# Side-chain swaps in a minibinder against a Cache domain-containing protein

The target was a Cache domain-containing protein: MKYAVFAVILAAGPACADQYTAVMTTFARDSIVGWAEAPVLIEEIVAQNAEHAGLSQADIDEMDRQWRNQVGQGNRPIVEPVLSNPAADYLRQIVEESGGIVTEVFIMDNRGLNVAASDPTSDYWQGDEAKFTETYGKGASALHIGDIEFDDSTQSYQGQVSVPVMGPGGAVIGAMTVGLNAEMLF

The starting minibinder was: QEMTIEEEIEMLRMVIIMLARRIAELLRELREEGGESSAEFFRKSKQVQHLFRWLMRQIRRLIQLLRQQ

The two are predicted to dock like this:
């Protein structure tokens, strides 16, 4: 007995899905990896990895809650150190030099906590998100490309791409995420 | 994650075409909208410079791969 199992595979057209992946892959390889090698970023991550070595997950959850409570406030003591350090200054320079093609940049420590950011993020802790789990834990060549999503704060569509940050001796010490304005590229 | 050389060449062709088109569009906007604010003109000029550097890196990479053919 024969019967035909016909599976209709509906894939995104090559013009949209292939182009997005190609743009994000080449951008990560040719720009983001080089930025992630900057000593100022590595130094800040190494320092925070050491400082936060003893935190429990409960400590991290509380810090993340404090961040979310503070991020929209004028007084934001858990947020300000992430925005006001030499690594954050470097990340803001990346955003400015792109003319807004890069919308945001942030780096994470070995727990997935923000170390430095060009602008406030919605959460302090990224450790359960793919931008961290698909980079920090997956080796030096790892790459995560997020879906294009509408960002309410900028009223524009953006895509995120993430890479691991390599430390002295070649070990992965953290991760870096870059947002790109999809409307300016497509 | 592993791409063949031919797959990478095709990816680079797509990216080069997209970047060249975006640069041409921005350059046209700068010529036609020359009365825009200084800040907007400066911002678009930065965008062109950023995209052009990116484009040139992809072209150099493509040439390198074509030499391996």

Every structure and binding effect described here was predicted by computation, not measured.

(1) The first variant made the swap H50→N in the starting design, the initial template (the best design so far). On binder helix 2, H50 rested against target S98 and I101. The change was predicted to hurt binding and was dropped. No reliable bound structure emerged, so the contacts of N50 were unknown. The smaller, polar asparagine probably covered the target's nonpolar I101 less well than a ring did.

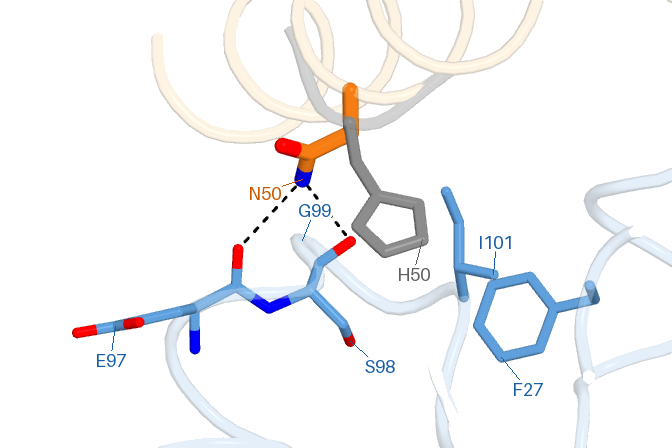
H50→N is shown near target F27, E97, S98, G99 and I101, with the old side chain gray, the new one orange and target residues blue. The close-ups each come from a single predicted structure, whose polar contacts are dashed; the discussion ignores those that don't recur across predictions.

(2) W54→F altered a helix 2 residue that lay against target V23, F27 and L185. The predicted strength of binding grew greatly, and this variant became the template. F54 still met target F27 but exchanged its other partners for T26 and D30. Among other shifts, binder V15 replaced M11 against target T26, and binder M18 reached target F186. The smaller ring likely let the helices seat better while preserving an aromatic contact.

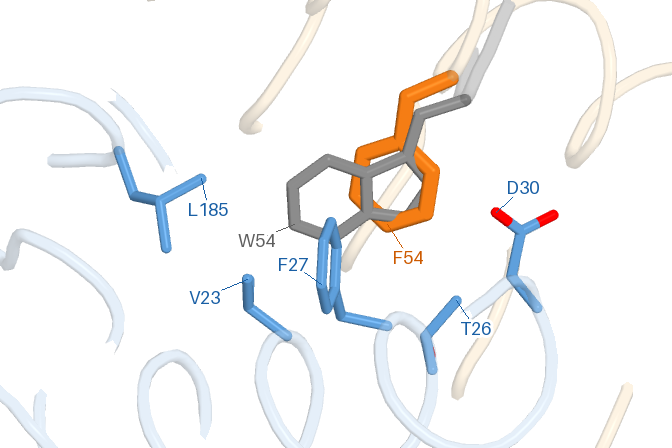
W54→F is shown with target V23, T26, F27, D30 and L185.

(3) E8→I replaced a glutamate on binder helix 1 that formed a salt bridge with target R29. On the prediction, I judged it a heavy loser for binding, and E8 stayed. The variant could not be placed on the target with confidence. Isoleucine cannot pair with arginine's charge, and a greasy side chain may have been poorly suited to this polar spot.

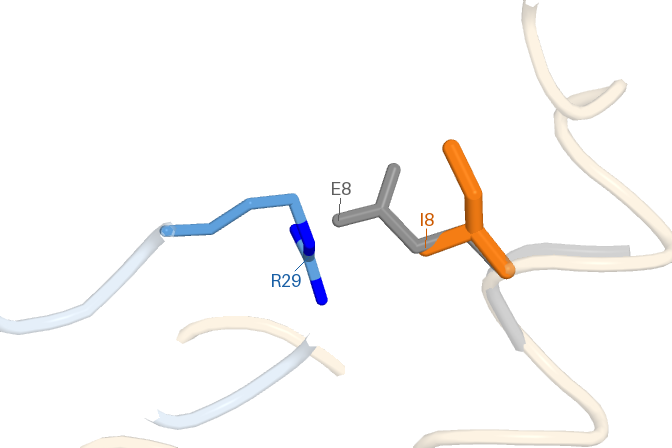
E8→I is overlaid on the template's pose beside target R29.

(4) L51→E changed a helix 2 leucine that touched target I101. Modelled binding deteriorated sharply, and the leucine was kept. There was no trustworthy structure to inspect, but a plausible cause was the cost of stripping water from a charged carboxylate to set it against a hydrocarbon side chain.

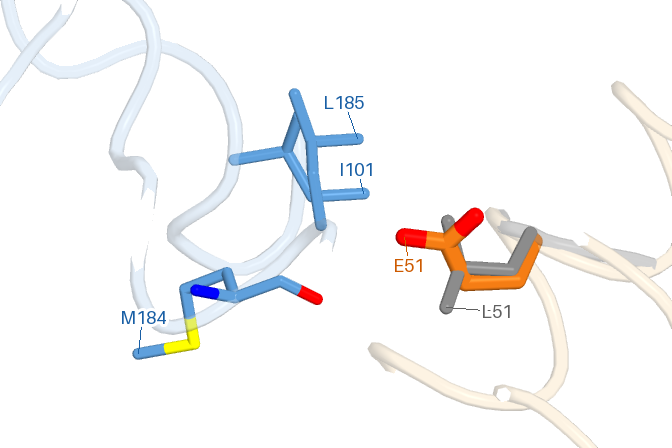
L51→E is overlaid on the template's pose near target I101, M184 and L185.

(5) M14→T/Q58→S altered both binder helices. M14 lay against target D18 and Q19, while Q58 touched target T26 and hydrogen-bonded to D30. Judged against the template, the pair conferred greatly diminished predicted binding and was discarded. T14 only grazed target Q19, and S58 kept the hydrogen bond but lost T26. The binder also shifted, and its F54 lost contact with target D30. Shorter side chains probably removed useful packing, though neither swap could be blamed alone.

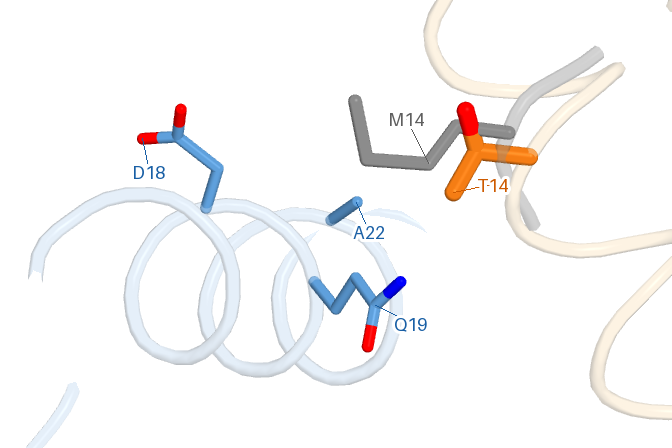
M14→T is shown with target D18, Q19 and A22.

(6) R22→P replaced a helix 1 arginine that hydrogen-bonded to the target backbone at E183 and F186 and leaned on F186. Swapping in proline was predicted to leave a far weaker binder, so the template stood. No dependable pose was found. Proline lacks the backbone amide hydrogen that a helix uses, so distortion of helix 1 may have mattered more than the loss of arginine.

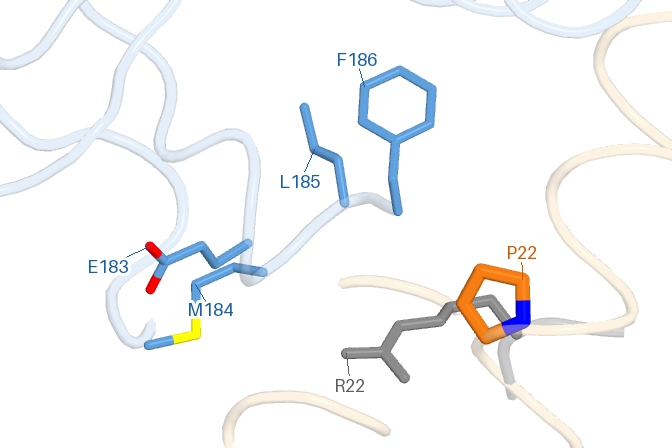
R22→P is overlaid on the template's pose beside target E183, M184, L185 and F186.

(7) F54→M exchanged the binder ring that sat against target T26, F27 and D30. The change badly hurt computed binding, and F54 remained. The bound arrangement was too uncertain to read. Methionine is hydrophobic too, which suggested that this site depended on the flat, rigid shape of a phenyl ring as well as its greasiness.

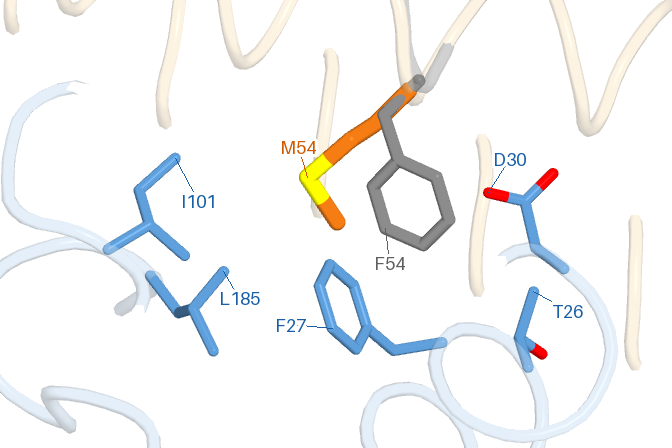
F54→M is overlaid on the template's pose among target T26, F27, D30, I101 and L185.

(8) Q58→M changed the binder glutamine that touched target T26 and hydrogen-bonded to D30. The expected strength of binding shrank greatly, and the swap was set aside. No reliable contacts could be assigned. Methionine has roughly glutamine's reach but cannot donate a side-chain hydrogen bond, so it may have left the target's D30 carboxylate without a polar partner.

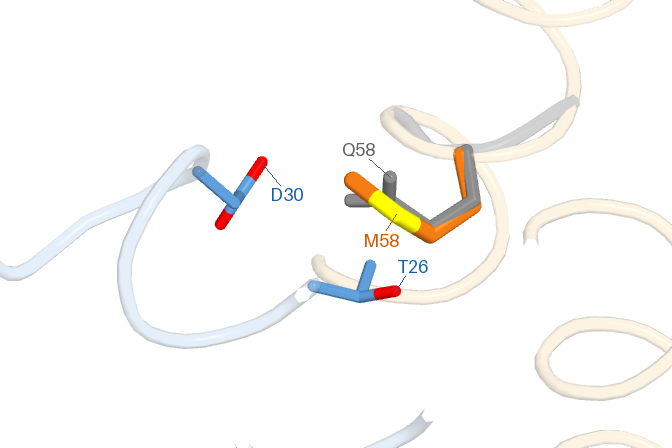
Q58→M is overlaid on the template's pose near target T26 and D30.

(9) H50→F replaced the binder histidine, which now touched target S98 and hydrogen-bonded to the backbone of E97. I counted it a predicted winner for binding, and it became the template. F50 lay against target F27, S98 and I101, so added nonpolar contact probably outweighed the lost hydrogen bond. Elsewhere, binder K46 gained a salt bridge to target E96, while binder E8 lost its bridge to target R29, which was apparently dispensable in this design.

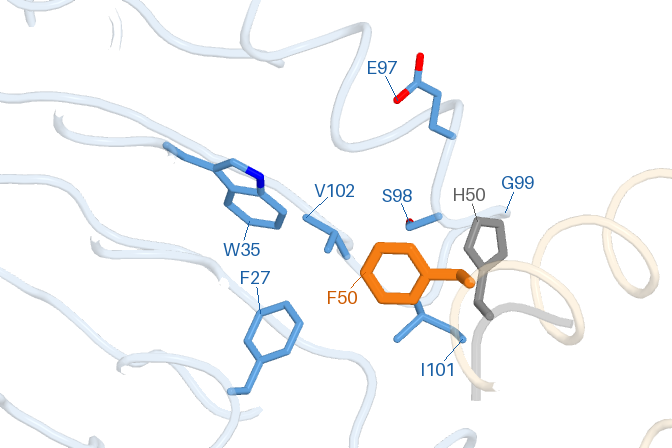
H50→F is shown with target residues including F27, W35, S98, I101 and V102.

(10) M18→V/R22→A changed two residues on binder helix 1. M18 touched target Q19, V23 and F186, while R22 lay against target M184 and L185 and hydrogen-bonded to the M184 backbone. Predicted binding improved, and both swaps entered the template. V18 kept the same partners, whereas A22 only brushed M184 and L185. Binder L26 now reached target M184, and binder M14 reached target D18. Smaller side chains may have let the helix settle more snugly, but neither swap was tested alone.

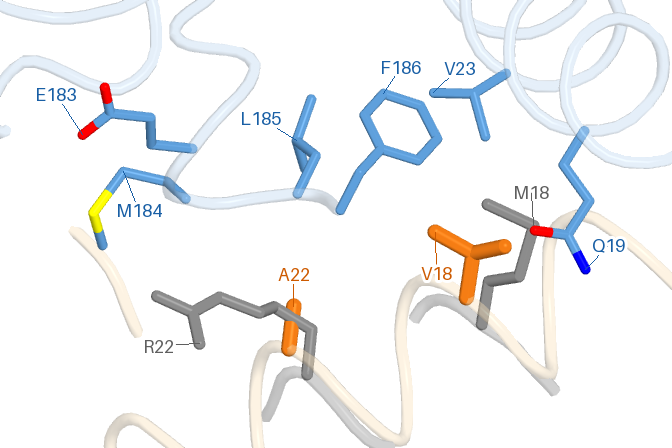
M18→V/R22→A is shown with target Q19, V23, E183, M184, L185 and F186.

(11) A22→S/L51→E altered the binder alanine that skimmed target M184 and L185 and the leucine that met target I101. Relative to the template, the pair conferred much poorer modelled binding and was not kept. The complex could not be modelled confidently. L51→E had already done badly alone, so the charge could account for the loss, leaving the effect of serine unknown.

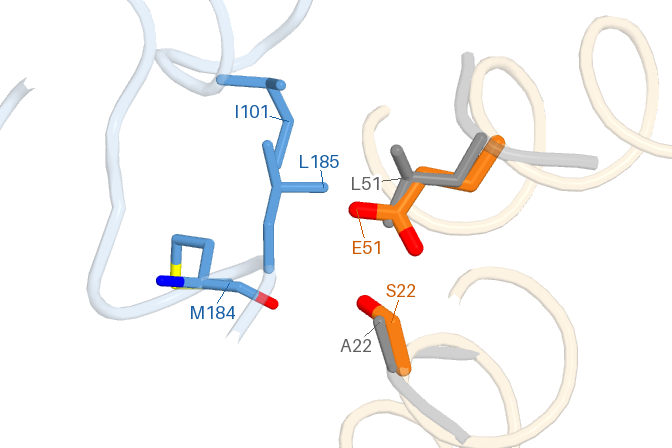
A22→S/L51→E is overlaid on the template's pose near target I101, M184 and L185.

(12) M3→Y changed a binder loop residue that made only glancing contact with target R29. Swapping in tyrosine was predicted to leave an about equally good binder, and the template was unchanged. The new ring rested on target R29, and binder M14 picked up target A22. Aromatic rings often pair well with arginine, but these added contacts brought no evident benefit.

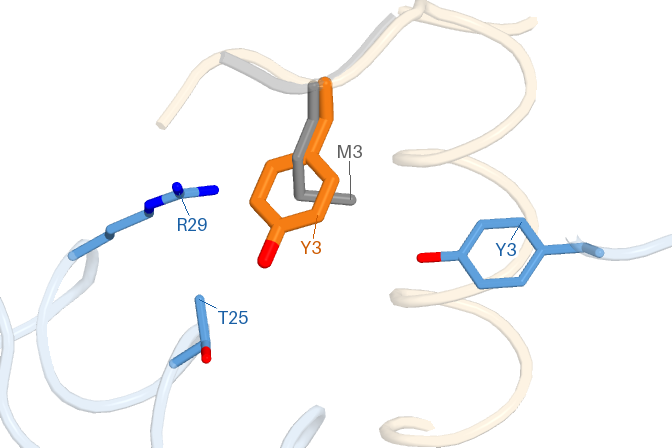
The binder's M3→Y is shown with target Y3, T25 and R29.

(13) Q47→N shortened a helix 2 residue that hydrogen-bonded to the backbone of target G99 and touched G99 and I101. The change was roughly neutral for predicted binding, so Q47 stayed. N47 bonded to the target backbone at S98 and G99 and touched I101 and M184. Either amide seemed able to serve this target loop.

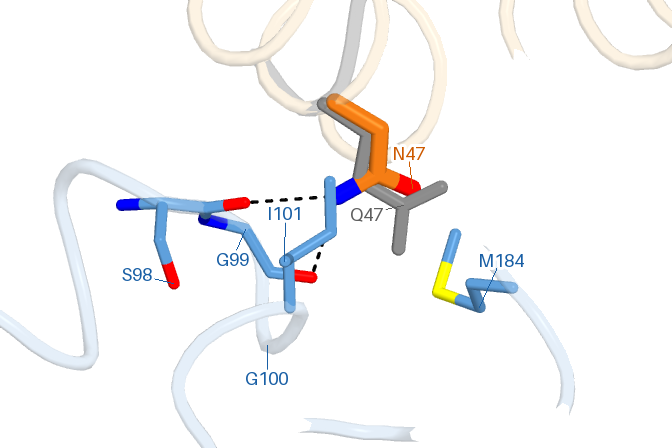
Q47→N is shown with target S98, G99, G100, I101 and M184.

(14) R43→S replaced a helix 2 arginine that leaned on target G99. The computed strength of binding persisted at about the same level, and the swap was not adopted. S43 hydrogen-bonded to the G99 backbone, while target M184 traded binder L26 for Q47. These exchanges may have balanced out, and the arginine's charge appeared unnecessary.

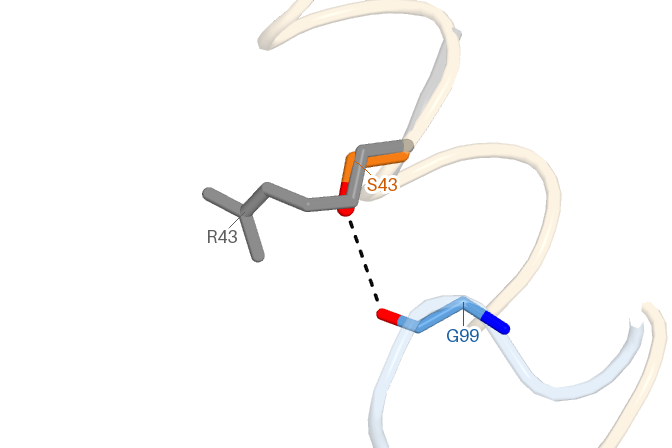
R43→S is shown beside target G99.

(15) V15→L enlarged a helix 1 residue that sat against target A22, V23 and T26. I rated it a loser for predicted binding, and valine was retained. L15 lost target A22, and binder M11, M14 and V18 lost target T25, D18 and V23, respectively. Although helix 2 gained contacts, the extra bulk probably wedged helix 1 away from the target.

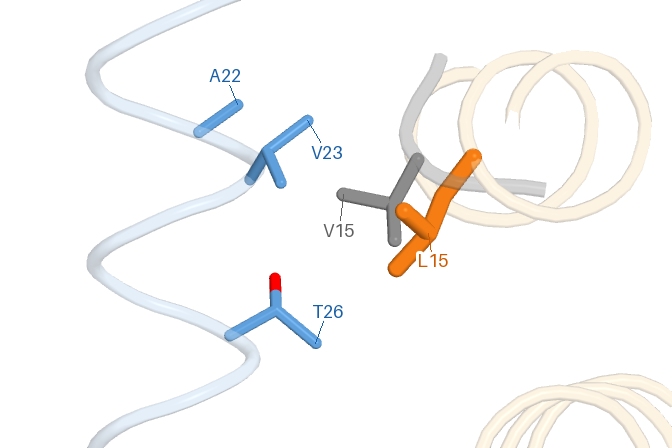
V15→L is shown with target A22, V23 and T26.

(16) M14→I/F54→R changed the binder methionine that touched target D18 and Q19 and the ring that met target T26, F27 and D30. Expected binding deteriorated severely, and neither swap was kept. No credible pose resulted. Arginine might have paired with target D30, but losing the ring beside F27 was a likely cost, as with F54→M. The share due to M14→I could not be separated.

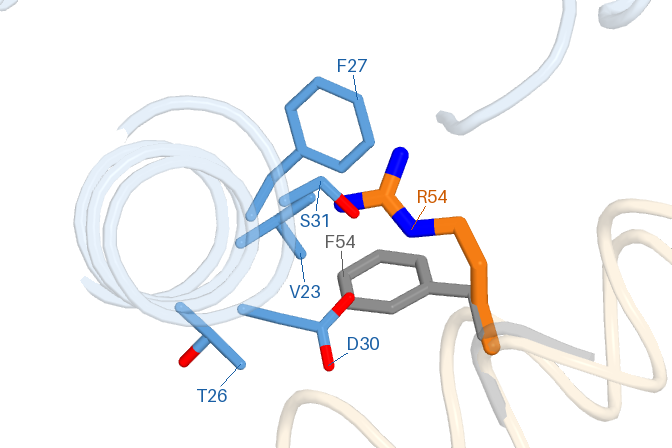
F54→R is overlaid on the template's pose near target V23, T26, F27, D30 and S31.

The best design was variant 10, which carried M18→V/R22→A/H50→F/W54→F and was predicted to bind far better than the start, with a confidently modelled interface: QEMTIEEEIEMLRMVIIVLARAIAELLRELREEGGESSAEFFRKSKQVQFLFRFLMRQIRRLIQLLRQQ

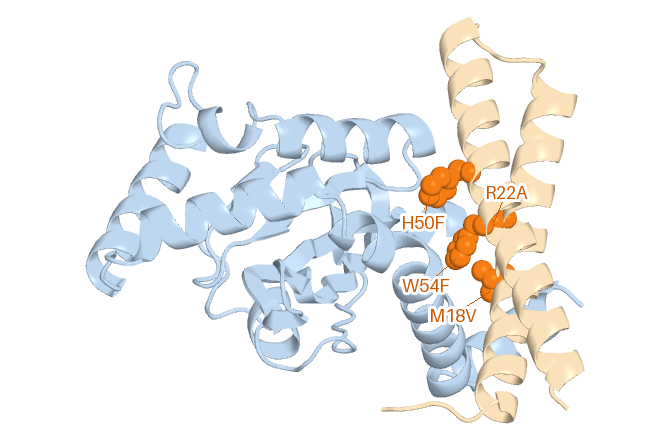
The final complex is shown with the target pale blue, the binder pale orange and the side chains of M18→V/R22→A/H50→F/W54→F as orange spheres.

For this target, the predictions favored a nonpolar core on binder helix 2: F50 and F54 against target F27, and F50 and L51 against target I101. Phenylalanine was the best residue tried at both 50 and 54. Polar side chains bordered that core, with binder R57 and Q58 engaging target D30, and binder K46 and Q47 bonding to the target backbone at E96 and G99. Either amide served at binder position 47, and positions 3 and 43 tolerated the swaps tried.

On helix 1, the predictions favored compact side chains: valine at 15 against target A22, V23 and T26, and the pairing of V18 with A22 on the binder, alongside the longer M11 and M14. They argued against a negative charge at binder position 51, loss of the ring at 50 or 54, extra bulk at 15, proline at 22, the nonpolar replacements tried at 8 and 58, and shortening 14 and 58 together.